# Side-chain swaps in a minibinder against a DUF1905 protein

## The starting design

The starting design was a helical minibinder of 73 residues, set against a DUF1905 domain-containing protein from Actinomycetes. All structures and binding effects described here were computed, and none was tested by experiment.

Target sequence: MSERPTYEFDAPLWRWDARKADSWVFASLPTDVADDVLEVAGGVTRGFGSVRVEVTLGGSVWRTSVFPDDEARTFVLPLKKAVRRAESVDVGDTVRLRLELVDVDLGG

Starting binder sequence: DDEVDEAMEKGVSLMEEFVDKYFKNRSLVDVKDVKKAIEELKSIGSRVKGKNDKKVYRIVLKVLTDAEEELLQ

Modelled complex:
Amino acid sequence: MSERPTYEFDAPLWRWDARKADSWVFASLPTDVADDVLEVAGGVTRGFGSVRVEVTLGGSVWRTSVFPDDEARTFVLPLKKAVRRAESVDVGDTVRLRLELVDVDLGG
Amino acid sequence: DDEVDEAMEKGVSLMEEFVDKYFKNRSLVDVKDVKKAIEELKSIGSRVKGKNDKKVYRIVLKVLTDAEEELLQ
């Protein structure tokens, strides 16, 4: 039985207006998910506002961080090119993500 | 603007890499690399255009700046 908070949601993929670079694409957490993440992780945050997560997208599972977007009151999840290629997703797609918070249950 | 695009991409990559290393082992992060990334981002900040570009710029700069402050303590 998992004691770590887990979230599933759909998110559209977006990137900044970079004219050339395609290394980074982002998904924003829905604000209700972000509120729960902040509530659960707020007392154990050691990554400068970032929260460590395990992400599942299709057949890919990896650990990374979500970073605070204070103005939008959410977190952003960067998606590396290798993951996007493995799962055949890109900017303009909406993807199903599962996030599990990993540092909140370190027992201390 | 190629200089802005390059600095932004480097900034995101370093932010992701730095935070990952920090969670694994703080000693893997060299504050000189963080300082250099911050300097590069600040040198192009006034030329960052676009709402998404400004959003990413602010996120990266804040994370790196907080990290530098932590590492210097």

The binder met the target with helices 1 and 3. Along helix 1, Met8, Val12, Met15 and Val19 lay across an aromatic surface formed by target Trp16, Trp24, Phe26 and Phe67. From helix 3, Val56 touched target Trp14, Trp16 and Phe26, while Lys55 and Arg58 formed salt bridges with target Asp69 and Glu71. Both helices reached Phe48 in a target loop.

## M15E

All told, the M15E variant was predicted to bind far more weakly than the start. Binder Met15 had rested on target Phe67, and with glutamate there the binder could not be placed reliably. Burying a charge against an aromatic ring was the likely cost, and the swap was dropped.

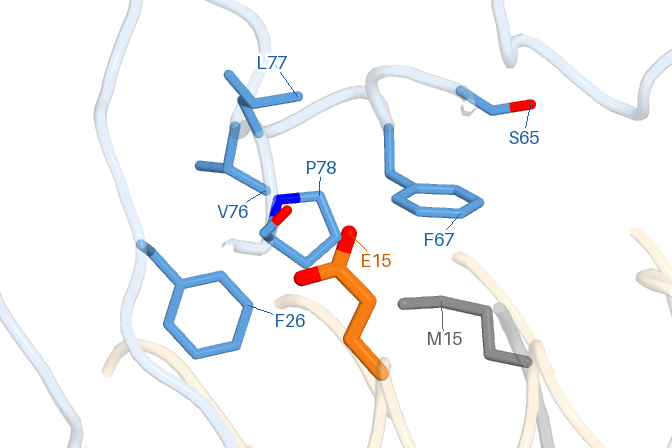
M15E, laid onto the earlier pose, is shown near target Phe26, Phe67 and Pro78, with the old side chain gray, the new one orange and target residues blue. The close-ups each come from a single predicted structure, whose polar contacts are dashed; only those that persist from model to model count as bonds in the text.

## V12I/V56Y

For V12I/V56Y, the predicted call was sharply reduced binding. The two binder valines had shared a cluster of target rings, Trp14, Trp16, Trp24 and Phe26. The variant gave no trustworthy pose, so crowding by the larger side chains was only an inference. The start remained the best design so far.

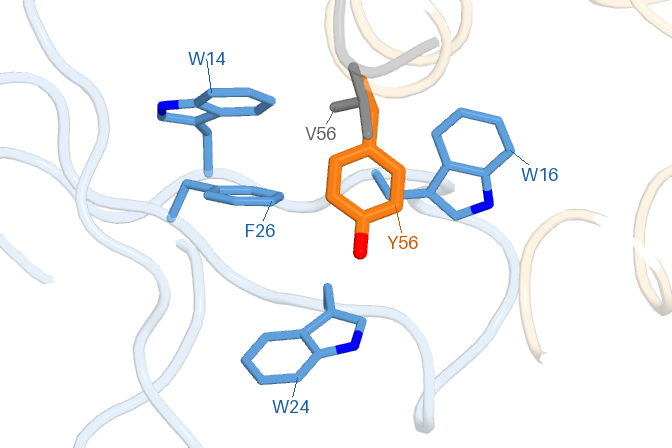
V56Y is shown among target Trp14, Trp16, Trp24 and Phe26.

## E16Y/D53Y

E16Y/D53Y amounted to a predicted downgrade to binding. Binder Tyr16 reached target Pro78 but gave up the glutamate's salt bridge to target Lys80. On helix 3, Tyr53 stayed against target Trp16, losing both a hydrogen bond and a like-charge encounter with target Asp17. Binder Asp20 also lost its bridge to target Arg52. Either bulky ring could have been responsible, and neither was kept.

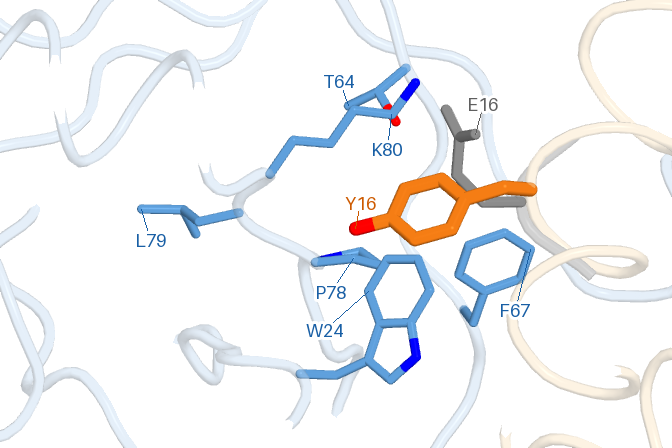
E16Y is shown with target Trp24, Phe67, Pro78 and Lys80.

## F23Y

Overall, the F23Y variant was expected to bind much as the start did. The binder's ring still leaned on target Arg52 and added target Arg46 and Gly47, while contacts elsewhere slipped, including binder Phe18 on target Phe48. The hydroxyl seemed tolerated but was not carried forward.

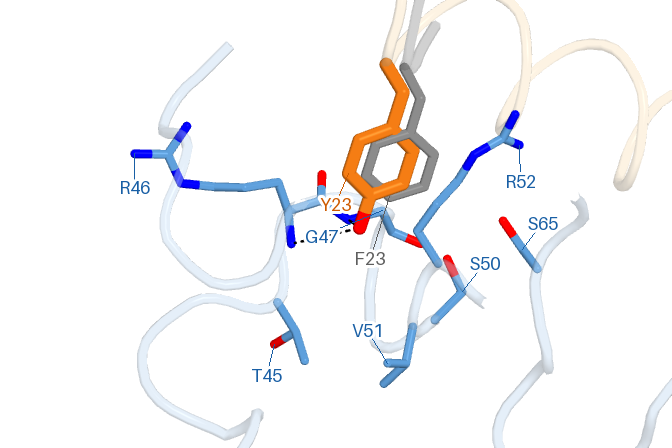
F23Y is shown beside target Arg46, Gly47 and Arg52.

## V12I/V56I

The prediction for V12I/V56I was little change in binding. Binder Ile56 preserved the valine's aromatic partners, and Ile12 held target Trp16 and Trp24 while losing Phe26. Since V12I/V56Y differed only at position 56, its large loss pointed to the tyrosine: the site apparently had room for an extra carbon but not a ring. The valines stayed.

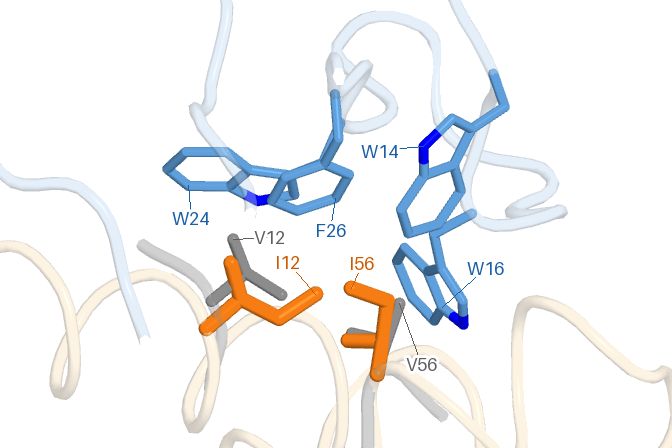
V12I and V56I are shown against target Trp14, Trp16, Trp24 and Phe26.

## K24G

K24G was a large downgrade to modelled binding and was set aside. Neither residue at this helix 1 position touched the target consistently, yet binder Asp20 switched from target Arg52 to Lys80, and binder Glu70 left target Phe48. Direct contacts did not explain the loss. Glycine's flexibility may have loosened the helix.

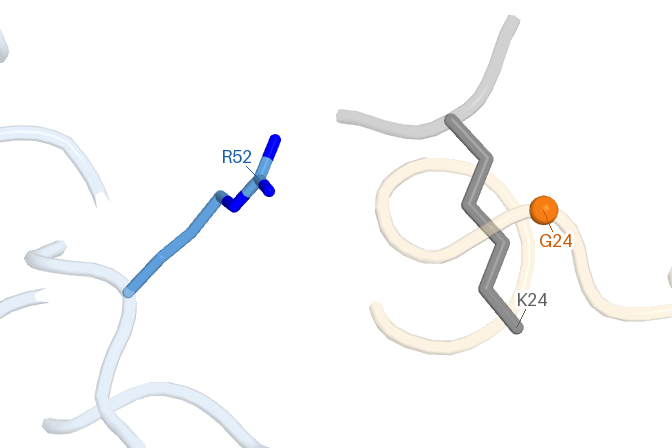
K24G is shown with target Arg52.

## E16V

On balance, the E16V variant was predicted to bind more strongly. Binder Glu16 had lain on target Trp24 and paired with target Lys80. Valine gave up the salt bridge, kept the tryptophan and added target Phe67 and Pro78. A compact nonpolar group probably suited this largely hydrophobic patch better than a charge did. This became the best design so far.

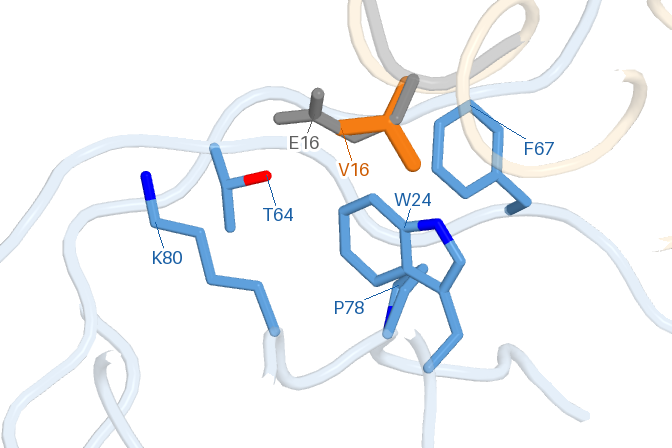
E16V is shown among target Trp24, Phe67, Pro78 and Lys80.

## M15Y

For M15Y, the computed verdict was much weaker binding than the E16V design. Tyrosine still touched target Phe67, but binder Val16 lost that ring and binder Asp20 lost target Arg52. A rigid, polar-tipped ring may have fitted poorly where flexible, nonpolar methionine could adapt. Met15 was retained.

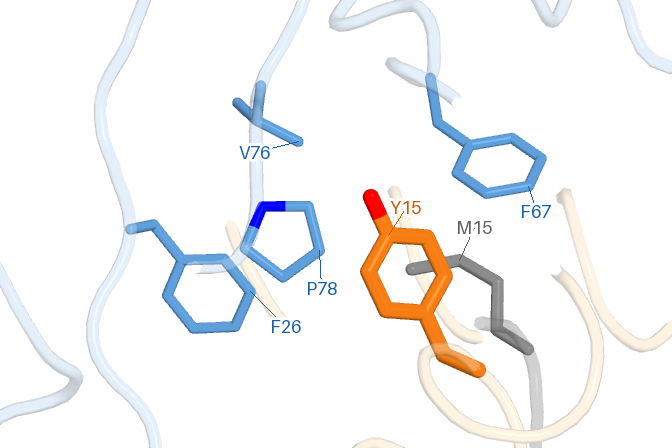
M15Y is shown near target Phe26, Phe67, Val76 and Pro78.

## D20E/D53M

D20E/D53M counted as neutral for predicted binding. The longer binder Glu20 paired with target Lys80 instead of Arg52, trading one salt bridge for another. Binder Met53 kept target Trp16 and shed both the repulsion and the hydrogen bond with target Asp17. Gains and losses may have cancelled, and neither swap was adopted.

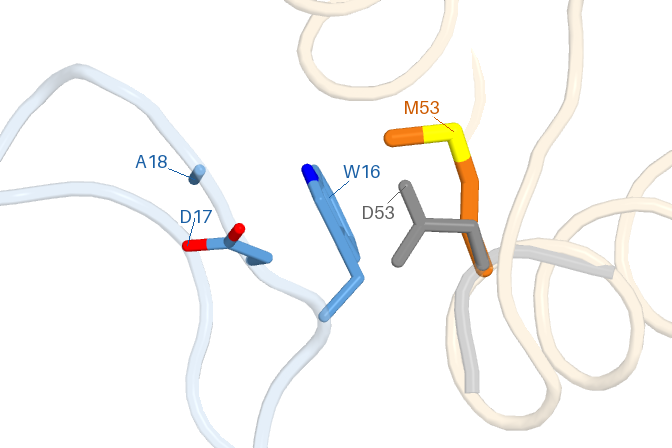
D53M is shown beside target Trp16, Asp17 and Ala18.

## E9N/D53L

All told, the E9N/D53L variant was predicted to bind more strongly than the best design so far. Binder Glu9 had hydrogen-bonded to target Ser23, whereas Asn9 nestled against target Trp16, Ser23 and Trp24 and made hydrogen bonds with Trp24. Binder Leu53 lay on target Trp16 and removed a negative charge near target Asp17. Since losing that charge had not ensured a gain in earlier pairs, Asn9 plausibly contributed, though neither swap was isolated. Both were carried forward with Val16.

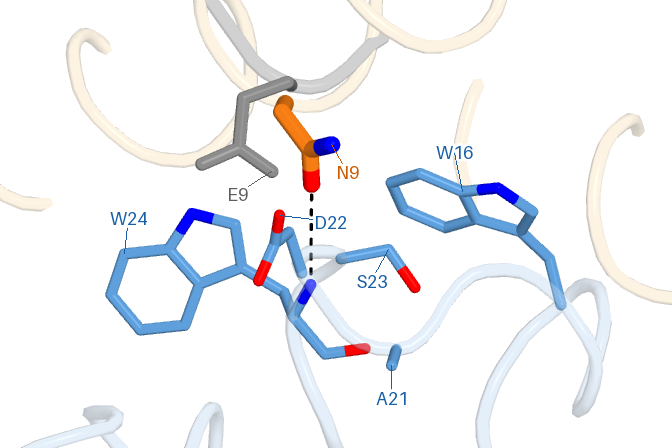
E9N is shown with target Trp16, Ser23 and Trp24.

## Y22S/R58E

With Y22S/R58E, the predicted call was reduced binding. Binder Tyr22 had leaned on target Arg46, while the small serine instead made a hydrogen bond through its backbone to target Arg52. At binder position 58, a salt bridge with target Glu71 became a meeting of like charges. Lost packing and repulsion could each have hurt, and the pair was discarded.

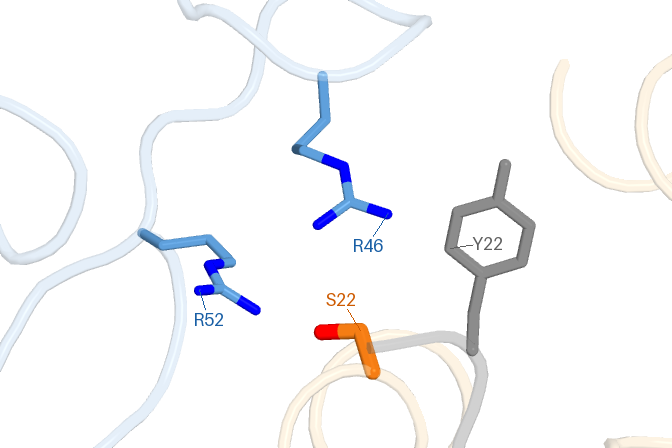
Y22S is shown near target Arg46 and Arg52, with the old binder laid onto the new pose.

## D66G/A67L

D66G/A67L came out as an upgrade to computed binding. Binder Asp66 had rested on target Phe48, which Ala67 only grazed. The roles now reversed, with Leu67 against the ring and Gly66 hardly reaching it. Binder Phe23 also gained that ring. Leucine likely offered a better hydrophobic partner than aspartate, although the swaps were not tested separately. Both joined the best design so far.

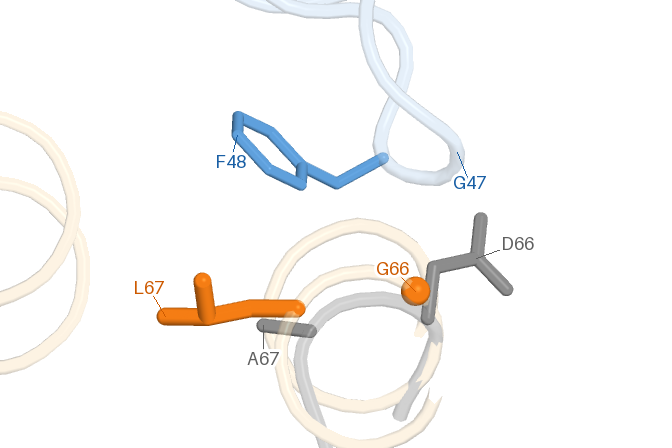
D66G and A67L are shown beside target Gly47 and Phe48.

## D5A/V12Y

Taken as a whole, the D5A/V12Y variant was expected to bind more weakly. Binder Ala5 lost the aspartate's salt bridge to target Lys20 and hydrogen bond to target Trp16. Binder Tyr12 added contact with that tryptophan, but binder Asn9 lost its hydrogen bonds to target Trp24. The extra packing apparently did not repay the polar losses, so neither swap was kept.

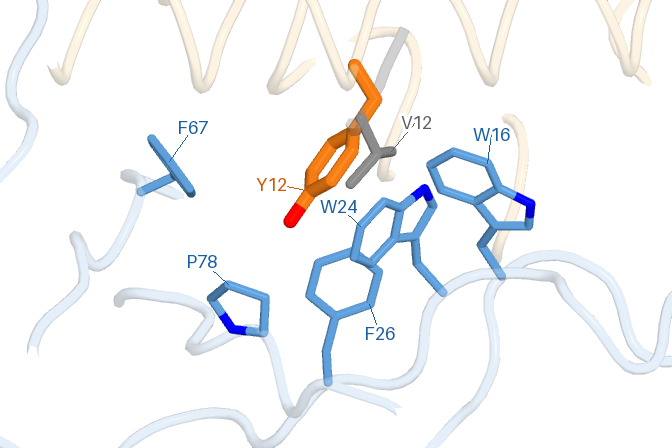
V12Y is shown among target Trp16, Trp24, Phe26 and Phe67.

## L67E/E70Y

The prediction for L67E/E70Y was greatly reduced binding, and the pair was rejected. Both binder positions still touched target Phe48, but distant links broke, including binder Asp2 to target Lys20 and binder Asp5 to target Trp16. Replacing leucine with a charge beside the ring was a plausible cause, though the tyrosine could also have contributed.

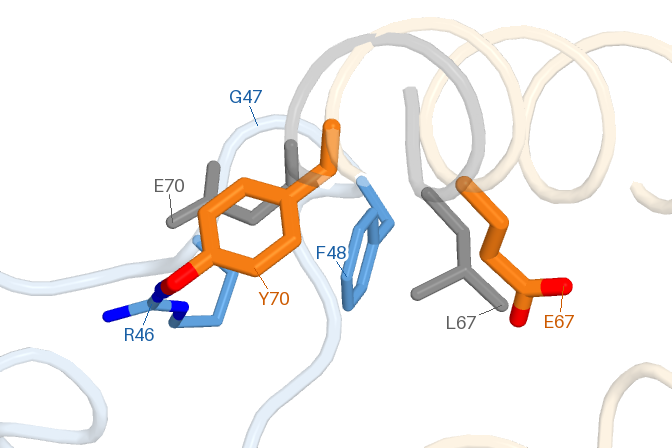
L67E and E70Y are shown with target Arg46, Gly47 and Phe48.

## V16I/K62Y

V16I/K62Y was a roughly neutral change for modelled binding. Binder Ile16 kept target Phe67 and Pro78 and reached Trp24, which valine had by then left. Binder Tyr62 stayed on target Pro68 but lost the lysine's salt bridge to target Asp70. These effects may have offset each other, and the best design so far was unchanged.

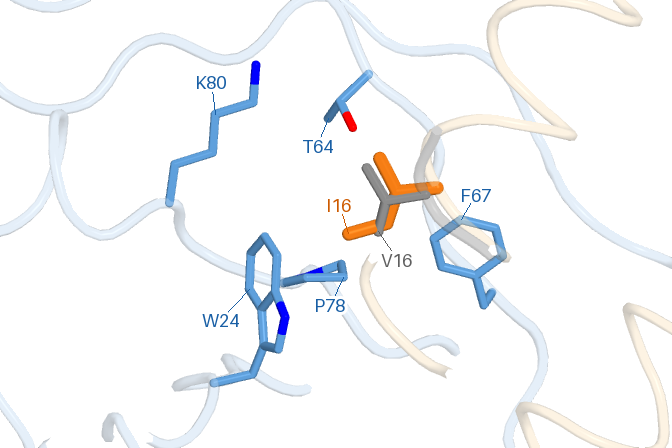
V16I is shown against target Trp24, Phe67 and Pro78.

## K55R

Overall, the K55R variant was predicted to bind about as well as the best design so far. Binder Arg55 preserved the contact with target Trp14 and the salt bridge to target Asp69. Its added hydrogen bond to target Ser28 brought no clear benefit, suggesting that either positive side chain served. Lysine stayed.

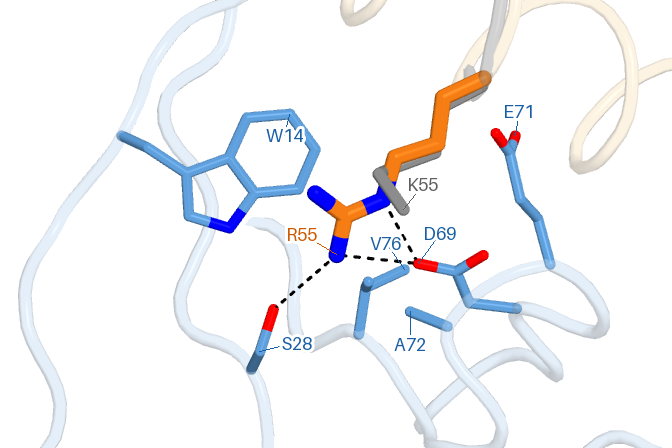
K55R is shown near target Trp14, Ser28 and Asp69.

## The resulting design

The best design overall carried E9N/E16V/D53L/D66G/A67L and was predicted to bind far better than the start.

Final binder sequence: DDEVDEAMNKGVSLMVEFVDKYFKNRSLVDVKDVKKAIEELKSIGSRVKGKNLKKVYRIVLKVLTGLEEELLQ

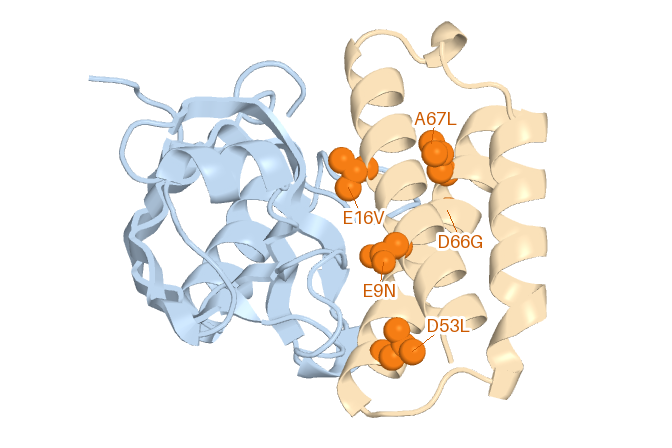
The whole final complex is shown with the target pale blue, the binder pale orange and the side chains that differ from the start as orange spheres.

## What this target wants from a binder

The predictions favored nonpolar side chains of modest size against the target's aromatic rings. On the binder, that meant methionine at 15 and valine at 16 for target Phe67, and valine or isoleucine at 12 and 56 for the target's tryptophan cluster. Leucine at 67, introduced with glycine at 66, suited target Phe48.

Around that core, the favored binder combined Asn9, hydrogen-bonded to target Trp24, with Leu53 on target Trp16. It also matched charges, with acidic residues at 2, 5 and 20 facing target Lys20 and Arg52, and basic ones at 55, 58 and 62 facing target Asp69, Glu71 and Asp70.

The predictions disfavored glutamate or tyrosine at binder position 15, tyrosine at 56 and glycine at 24. Less certainly, because the swaps came in pairs, they also argued against tyrosine at 12 or 16 and glutamate at 58 or 67.